# Mutating an antibody against DivK

A glutamate on one helix of DivK, a polar-differentiation response regulator from Planctomycetia, lies among the heavy-chain loops of the starting antibody Fv. All structures and binding changes here are computed, and none is confirmed by measurement.

Target: MSHTVCCIEDCDLDFELAAEAVRQVAPRAEVLRAISCQEATPLIAEHPPALVLLDLRLPRCNGTDWLHQFSTSGKPLLPDWVVVVVFTTSTSPGDRRDALAAGAKDFVSKPMDPRLYLAAVREVVQTWLN

Starting Fv: VH: QVQLQQSDAELVKPGASVKISCKASGYTYSIKEMHWVKQKPEQGLEWIGYIDLTTGETKYNEKFKGKATLTADKSSSTAYMQLNSLTSEDSAVYFCKMGLFSYWGQGTTLTVSS VL: DIVMTQSQKFMSTSLGNRVSVTCKASQNLHYANAWFQQKPGQSPKTLIYSASIRASGVPDRFTGSGSGTDFTLTINNVQSEDLAEYFCQQLKSKPYTFGGGTKLEIK

The predicted pose of the binder on its target:
Amino acid sequence: MSHTVCCIEDCDLDFELAAEAVRQVAPRAEVLRAISCQEATPLIAEHPPALVLLDLRLPRCNGTDWLHQFSTSGKPLLPDWVVVVVFTTSTSPGDRRDALAAGAKDFVSKPMDPRLYLAAVREVVQTWLN
Amino acid sequence: QVQLQQSDAELVKPGASVKISCKASGYTYSIKEMHWVKQKPEQGLEWIGYIDLTTGETKYNEKFKGKATLTADKSSSTAYMQLNSLTSEDSAVYFCKMGLFSYWGQGTTLTVSS
Amino acid sequence: DIVMTQSQKFMSTSLGNRVSVTCKASQNLHYANAWFQQKPGQSPKTLIYSASIRASGVPDRFTGSGSGTDFTLTINNVQSEDLAEYFCQQLKSKPYTFGGGTKLEIK
């Protein structure tokens, strides 16, 4: 029925751009925000989203390590239908490999241009939010 | 449509405290940070900080730590800003705003008069 | 803190003209700039975010440009309702500082 997108993002501007892109292509979707791994884990457990946009660059958490614990550990709190897409400034092939191995469905480097940023988030939402 | 309704103008004496409210209605949970901005007459705008209406997490401009305390009532979608130890430098219009580029409250005028 | 400088405090123009309001940042913002309009006695209104993206409902005669340290708000075909003060803001790092404002007058 309703679709929820959770953005794990500590940058206010990046979050608000992502939320705007979601509003443009999925105006009925609810957008949740977590600014840390500590906030994200209980939020996602209580409100399982259809899509997670995960930034790897979080100040007190390694996003790849969080994804390993949440997606692939022996006590998963995330239903199998939840799609995780990494959306991050990293261009590292190692980060890409690690994220995909940890269960992310895609790895997208954040465009620097704000119009391309909006377009990239719209594409992710259109691809993965049913 | 998000609407932000701020409490009425305040006239207070130096050394007092005041608590300004900002109630959000039409809020959809997509953007949950309530920002506060100070505007003095003939001067620009200053960002004070924000509070997350859901979690209560705050971030402050260092200039306003100790001066301003941000709180929220999640059940009523209301943010509060308390200003302490008031001086004439605190006389200003104070705005709440939802997120970085969305909706602004109507402003609350604070006058600190001896 | 990042300092935002609007060197023109006042600008005067005629209806139908084109005006540009400039803003300079003390540090590289990339695209993390916004512009606000404040009419007398009113709350500010967002015009432009991310240097060049118009907020919903903003007429296309308002355009934002620039990146890095130099940002410009351009108002084409100035209308009487454009009588206001215009502020830039940086959104790169906290505290999110504002420029000092530029008052636009219409002769």
């Amino acid at each position: 029925m309703s679709h929820t997108v959770c953005c794990i993002e500590d940058c206010d501007l990046d979050f608000e751009l992502a939320a705007e892109a979601v509003r443009q292509v999925a105006p009925r979707a609810e957008v949740l925000r977590a600014i840390s791994c500590q906030e994200a884990t209980p939020l996602i457990a209580e409100h399982p989203p259809a899509l997670v946009l995960l930034d790897l660059r979080l100040p007190r958490c390694n996003g790849t390590d969080w994804l390993h614990q949440f997606s692939t550990s022996g006590k998963p709190l995330l239903p199998d239908w939840v799609v995780v897409v990494v959306f991050t400034t990293s261009t590292s092939p190692g980060d890409r490999r690690d994220a995909l191995a940890a269960g992310a469905k895609d790895f997208v480097s954040k465009p620097m241009d704000p119009r391309l940023y909006l377009a990239a988030v719209r594409e992710v939402v259109q691809t993965w939010l049913n | 449509q998000v609407q932000l309704q701020q409490s009425d103008a305040e006239l207070v004496k130096p050394g007092a405290s005041v608590k300004i409210s900002c109630k959000a209605s039409g809020y959809t949970y997509s953007i949950k940070e309530m920002h506060w901005v100070k505007q003095k007459p003939e001067q620009g705008l200053e960002w004070i900080g924000y509070i997350d209406l859901t979690t209560g997490e705050t971030k402050y401009n260092e200039k306003f730590k100790g001066k301003a305390t941000l709180t929220a009532d999640k059940s009523s979608s209301t943010a509060y800003m308390q200003l302490n130890s008031l001086t004439s430098e605190d006389s200003a219009v104070y705005f709440c705003k939802m997120g970085l580029f969305s909706y602004w409250g109507q402003g609350t005028t604070l006058t600190v008069s001896s | 803190d990042i300092v935002m400088t609007q060197s023109q405090k006042f600008m005067s123009t005629s209806l139908g003209n084109r005006v540009s309001v400039t803003c300079k940042a003390s540090q590289n913002l990339h695209y993390a700039n916004a512009w606000f309009q404040q009419k007398p006695g009113q709350s500010p209104k967002t015009l432009i975010y991310s240097a060049s993206i118009r907020a919903s409902g903003v007429p296309d005669r308002f355009t934002g440009s620039g990146s890095g340290t130099d940002f410009t708000l351009t108002i084409n075909n100035v209308q009487s309702e454009d009588l206001a003060e215009y502020f830039c803001q940086q959104l790169k790092s906290k505290p999110y500082t504002f420029g000092g404002g530029t008052k636009l007058e219409i002769k």

That glutamate is E16. Antibody residues are marked HC (heavy chain) or LC (light chain) and numbered sequentially along each chain; unmarked residues belong to DivK. Each round modifies the current lead, initially the starting Fv, and is compared with it.

## Round 1: LC I53->L

Problem: LC I53, in CDR-L2, rests against P114. What is leucine likely to do to binding?

Solution: Likely enhance it, and this variant becomes the current lead. Leucine keeps P114 and adds R115 and L118, probably because branching farther from the backbone lets it reach more of this helix. Elsewhere, HC D52 no longer sits near the like-charged E39.

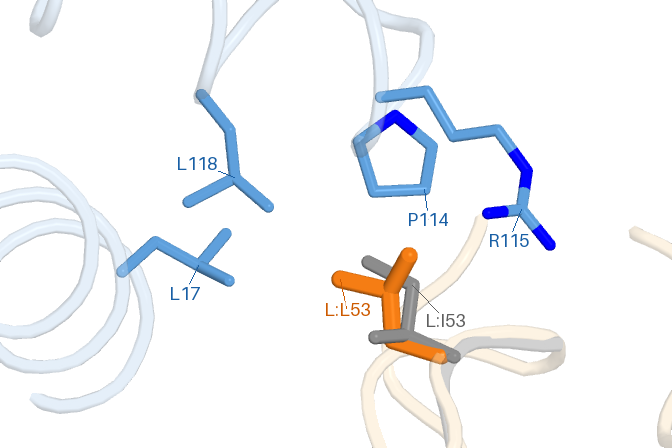
LC I53->L beside P114, R115 and L118, with the old side chain gray, the new one orange and target residues blue. In every panel, a dashed line is a polar contact in that particular model; the text follows the consensus of the predictions, so the two can differ.

## Round 2: HC I31->N

Problem: HC I31, in CDR-H1, lies against E16. Is asparagine predicted to make the antibody stick better?

Solution: No, predicted binding is far worse. Asparagine touches F15 and hydrogen-bonds to E16, while HC L100 loses L13 and LC H30 loses M112. These contacts do not readily explain so large a drop.

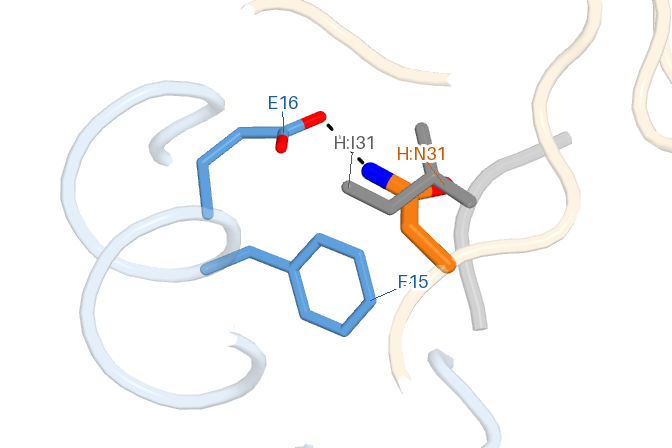
HC I31->N with F15 and E16.

## Round 3: LC Y31->G/S50->I

Problem: LC Y31, in CDR-L1, covers M112, D113 and P114, and LC S50, in CDR-L2, meets P114. Which way does predicted binding move?

Solution: In neither direction, so the current lead stays. Glycine only grazes P114, whereas isoleucine reaches L17, P114 and R115. LC Y49 and LC L53 lose contacts as HC I31 and HC Y50 gain some, so the changes may cancel.

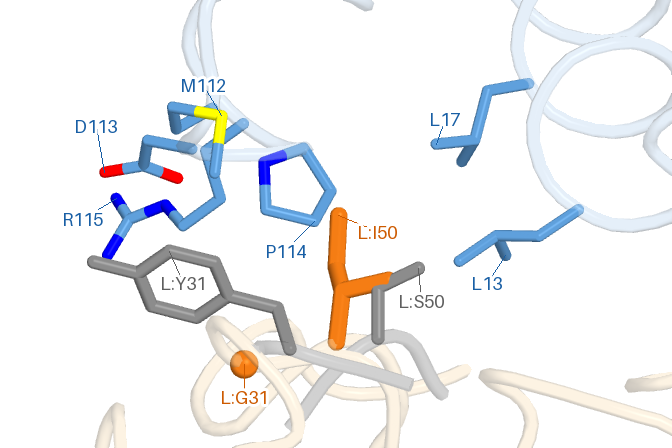
LC Y31->G/S50->I with L17, M112, D113, P114 and R115.

## Round 4: HC S30->L/L100->D

Problem: HC S30, in CDR-H1, brushes F15 and V31. HC L100, in CDR-H3, nestles against D12, L13 and E16, its backbone hydrogen-bonded to E16. Is modelled binding better after these mutations, or not?

Solution: Not. It is far worse, and the antibody cannot be placed reliably. Aspartate beside the acidic D12 and E16 plausibly repels them, though the pair does not isolate that effect.

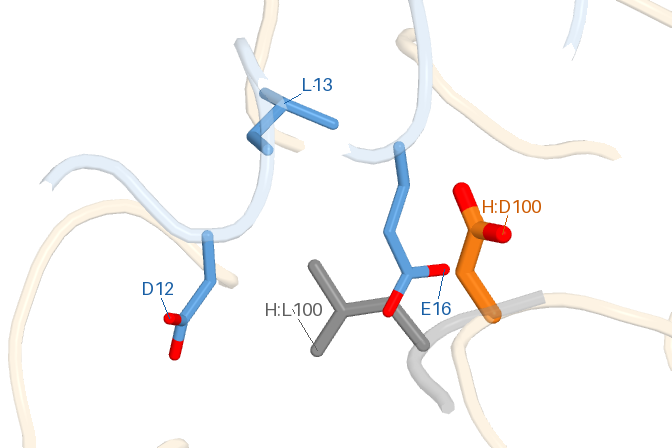
HC L100->D laid onto the earlier design's pose, with D12, L13 and E16.

## Round 5: HC L100->Y

Problem: HC L100 contacts D12, L13 and E16. Is tyrosine expected to weaken or strengthen the association?

Solution: The prediction is that it weakens it greatly. Tyrosine keeps L13 and the backbone hydrogen bond, but no longer fits against D12 and E16. The antibody shifts, breaking the salt bridge from HC E33 to R33. The ring is probably too bulky for a space that suits leucine.

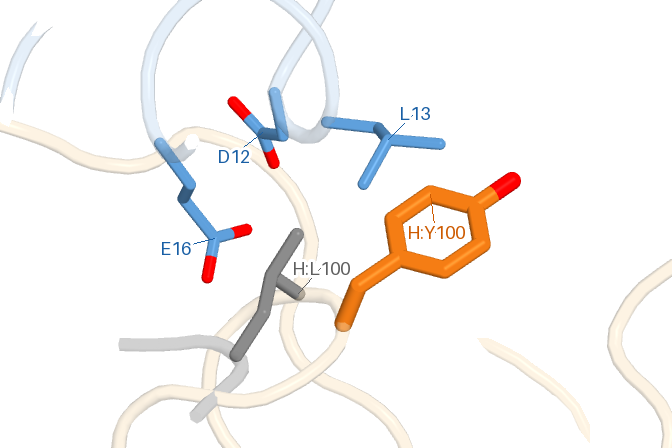
HC L100->Y with D12, L13 and E16.

## Round 6: HC Y29->F/L100->D

Problem: HC Y29, in CDR-H1, skims E30 and V31 in the current lead, while HC L100 sits against D12, L13 and E16. What is this pair likely to do to binding?

Solution: Likely diminish it severely; no dependable binding arrangement emerges. Aspartate is the common factor with round 4, which strengthens the suspicion that this acidic patch rejects another negative charge.

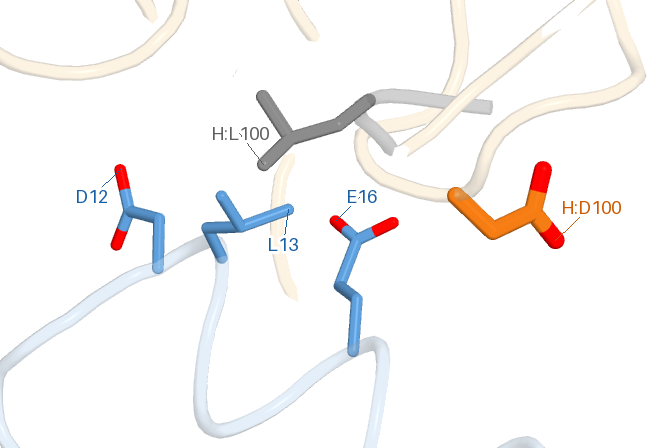
HC L100->D superimposed on the earlier design's pose, with D12, L13 and E16.

## Round 7: HC Y50->T/F101->I

Problem: HC Y50, in CDR-H2, grazes D12, and HC F101, in CDR-H3, leans on L13 and E16. Do these mutations improve the predicted hold?

Solution: No, it stays roughly where it was, and neither is kept. Threonine makes no lasting contact. Isoleucine gives up L13 but touches E16 and bonds to it through the backbone, suggesting that neither ring is essential.

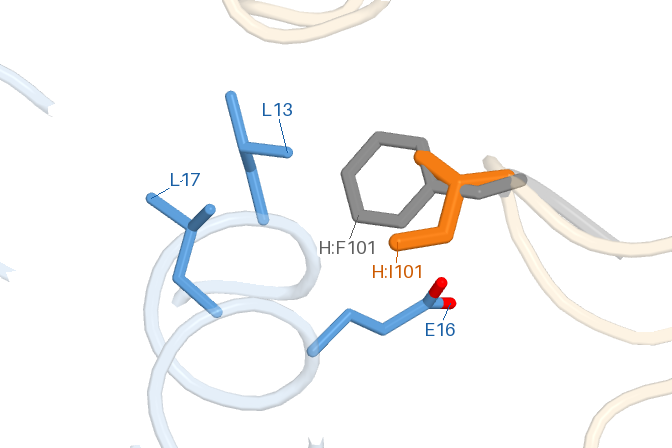
HC F101->I with L13, E16 and L17.

## Round 8: HC L100->F/LC Y31->H

Problem: HC L100 meets D12, L13 and E16, and LC Y31 meets M112, D113 and P114. In which direction does computed binding change?

Solution: Steeply downward, with no trustworthy placement of the antibody. Neither mutation is isolated, but round 5 makes a ring at HC position 100 the likelier cause.

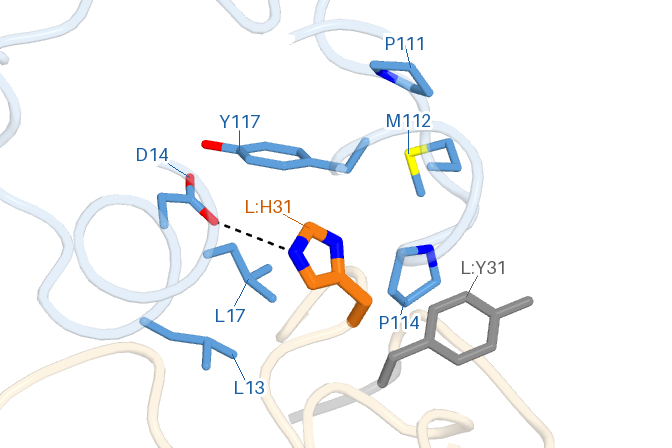
LC Y31->H with L13, M112, P114 and neighboring target residues.

## Round 9: HC S30->T/E57->R

Problem: HC S30 lightly touches F15 and V31, and HC E57, in CDR-H2, sits near the like-charged E39. Is predicted binding better afterward, or not?

Solution: Better, yes, and both mutations enter the current lead. Arginine forms a salt bridge with E39 and lies along I35, despite the positive R33 nearby. Threonine only brushes V31. Turning repulsion into attraction is the likelier explanation, though neither mutation is tested alone.

Elsewhere, HC Y29 gains R28 and HC I31 gains F15 and A19, while HC L100 loses L13 and LC Y31 retains only P114.

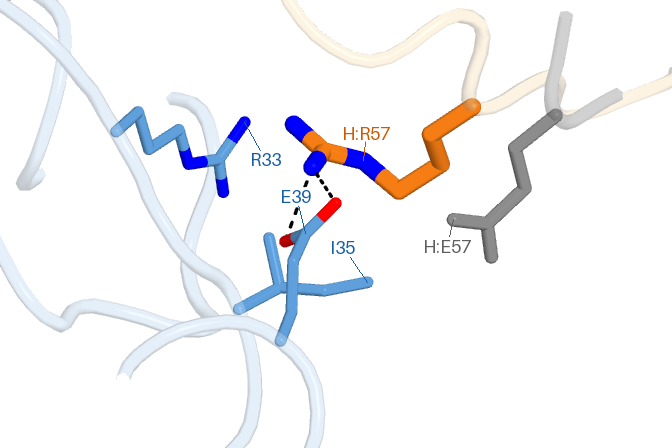
HC E57->R with R33, I35 and E39.

## Round 10: LC Y31->F

Problem: LC Y31 now rests on P114. Does phenylalanine weaken or strengthen the modelled association?

Solution: It does neither, and tyrosine stays. Phenylalanine makes the same contact with the proline, so the hydroxyl appears to contribute little.

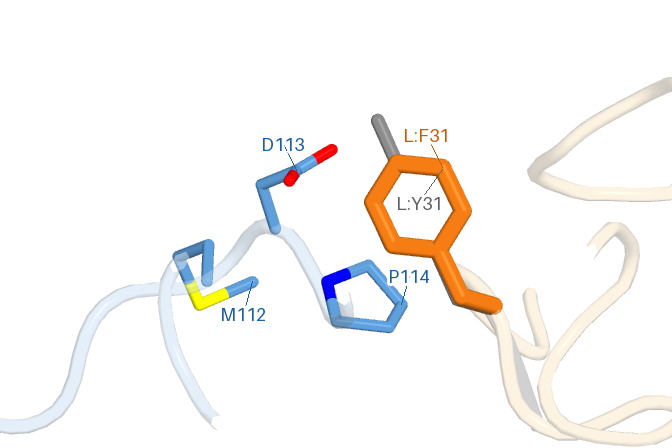
LC Y31->F with M112, D113 and P114.

## Round 11: HC Y29->L

Problem: HC Y29 lies across R28, A29 and E30. What is leucine likely to do to binding?

Solution: Likely nothing, and it is not adopted. Leucine has no lasting partner, and HC I31 loses E16. New contacts from HC E33 to F15, HC T54 to L32 and HC T55 to L43 may compensate.

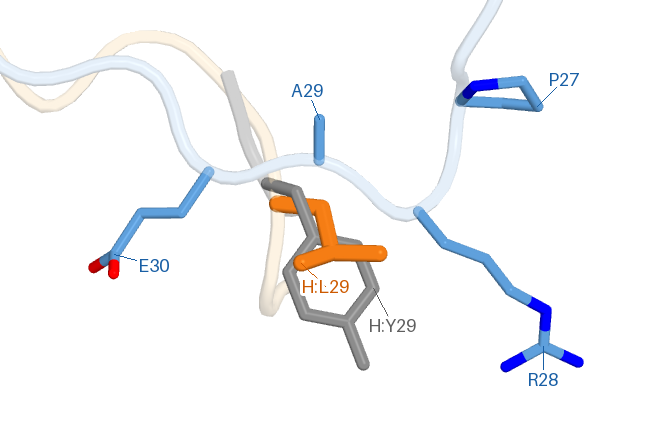
HC Y29->L with P27, R28, A29 and E30.

## Round 12: HC K32->R

Problem: HC K32, in CDR-H1, forms a salt bridge with E30. Is arginine expected to grip the target better?

Solution: No, predicted binding is about level, so lysine remains. Arginine trades the salt bridge for a hydrogen bond to the V31 backbone, and HC T30 settles against V31. The exchange seems roughly even.

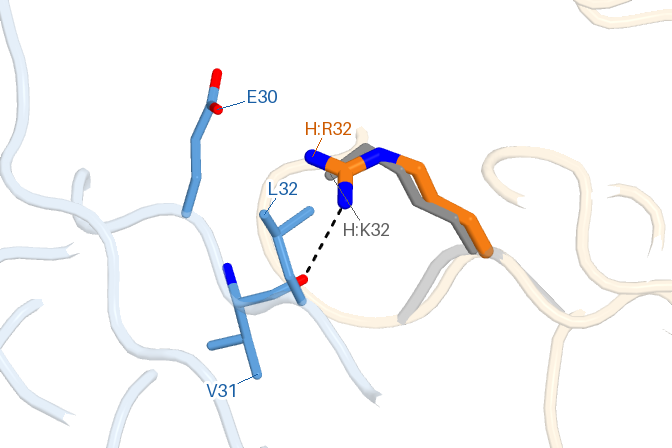
HC K32->R with E30, V31 and L32.

## Round 13: LC S52->I

Problem: LC S52, in CDR-L2, makes a backbone hydrogen bond with R115. Which way does isoleucine move predicted binding?

Solution: Neither way, and serine stays. Isoleucine presses against P114 and R115, perhaps making up for the lost bond. LC Y31 regains M112, while HC Y29 loses R28.

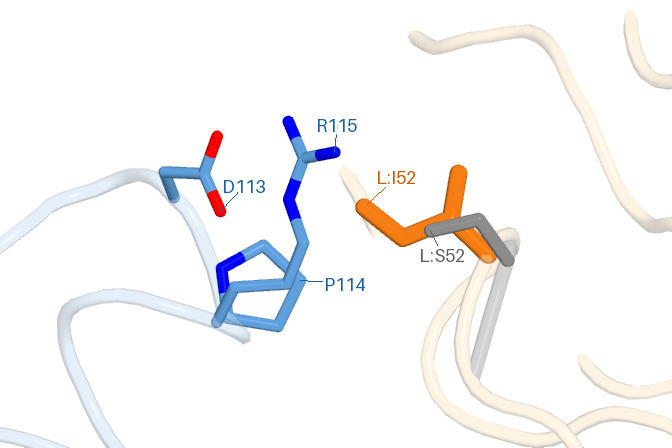
LC S52->I with D113, P114 and R115.

## Round 14: HC Y29->L/LC Y31->F

Problem: HC Y29 spans R28, A29 and E30, and LC Y31 touches P114. Is computed binding better with both mutated, or not?

Solution: Not better; essentially unchanged, as with each alone. Phenylalanine keeps P114 and leucine again finds no stable contact, suggesting that the HC Y29 contacts are dispensable. The current lead stands.

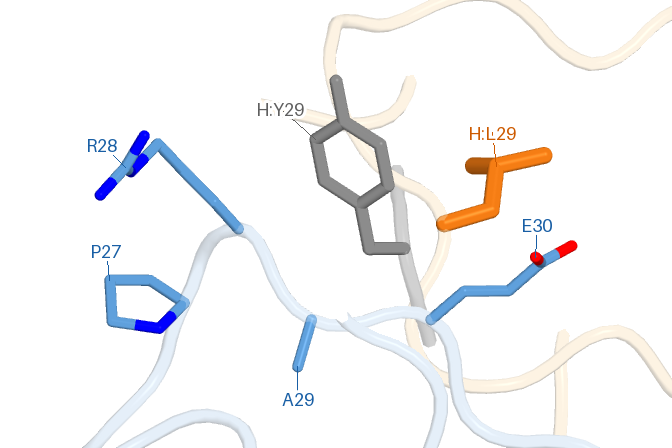
HC Y29->L with target residues P27 through E30.

## Round 15: HC I31->N/LC A55->K

Problem: HC I31 now touches F15, E16 and A19, while LC A55, in CDR-L2, has no regular partner. Does this variant weaken or strengthen the predicted association?

Solution: It does neither and is set aside. Asparagine touches F15 and hydrogen-bonds to E16. Lysine pairs with E20 but approaches the positive R23, which may offset the attraction. HC E33, HC T54 and HC T55 also gain contacts.

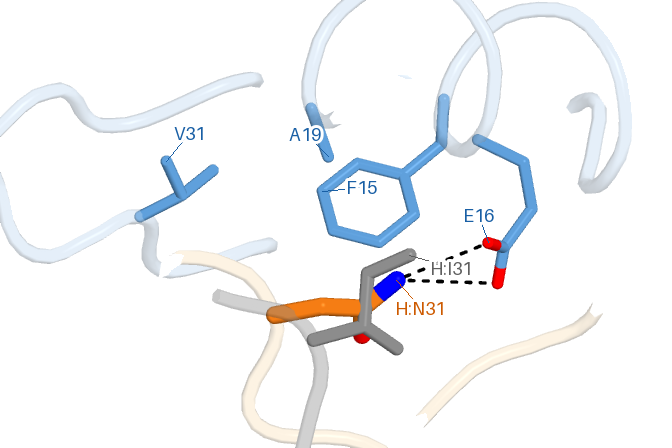
HC I31->N with F15, E16, A19 and V31.

## Round 16: HC I31->N

Problem: HC I31 contacts F15, E16 and A19. What is asparagine alone likely to do to binding in the current lead?

Solution: Likely nothing, so isoleucine stays. Asparagine again meets F15 and hydrogen-bonds to E16; HC T54 and HC T55 gain contacts, and HC L100 loses D12. The same mutation fares far worse in round 2, so its cost appears to depend on context. The HC R57 salt bridge may steady the complex, but that is an inference.

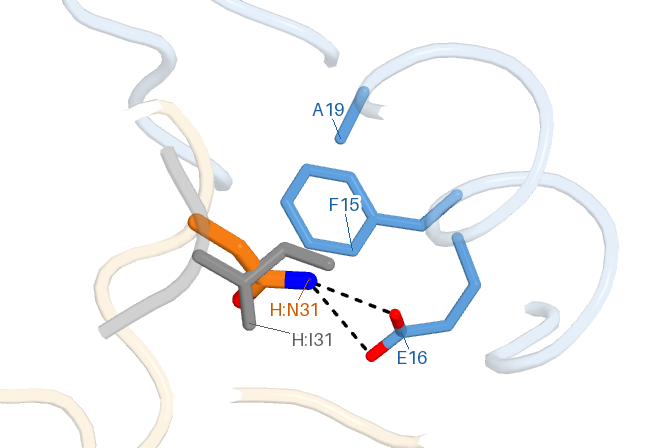
HC I31->N with F15, E16 and A19.

## What DivK wants from a binder

The best design comes from round 9. It carries LC I53->L/HC S30->T/HC E57->R and is predicted to bind far better than the starting Fv, with a confidently modelled interface.

Final Fv: VH: QVQLQQSDAELVKPGASVKISCKASGYTYTIKEMHWVKQKPEQGLEWIGYIDLTTGRTKYNEKFKGKATLTADKSSSTAYMQLNSLTSEDSAVYFCKMGLFSYWGQGTTLTVSS VL: DIVMTQSQKFMSTSLGNRVSVTCKASQNLHYANAWFQQKPGQSPKTLIYSASLRASGVPDRFTGSGSGTDFTLTINNVQSEDLAEYFCQQLKSKPYTFGGGTKLEIK

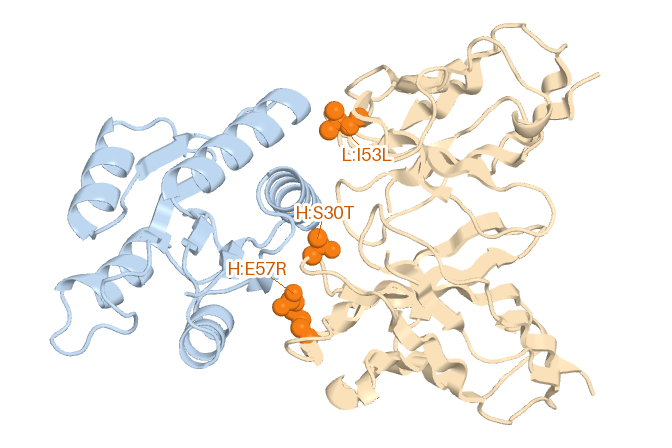
The whole final complex, with DivK pale blue, the antibody pale orange and side chains that differ from the start as orange spheres.

The predictions favor leucine at HC 100, against D12 and E16, with its backbone bonded to E16. Every variant with aspartate or an aromatic ring there fares far worse, so both are best avoided. Nearby, D12 pairs with LC K94 and LC Y96, and R33 with HC E33, although these antibody positions go untested.

They also favor leucine at LC 53, covering P114, R115 and L118, and arginine over glutamate at HC 57, facing E39, with the latter supported only alongside HC T30.

HC 29, 32, 50 and 101 and LC 31, 50, 52 and 55 tolerate some change without predicted gain, so an added contact or salt bridge is not enough in itself. At HC 31, isoleucine is the safer choice, because asparagine is tolerated in one background and very costly in another.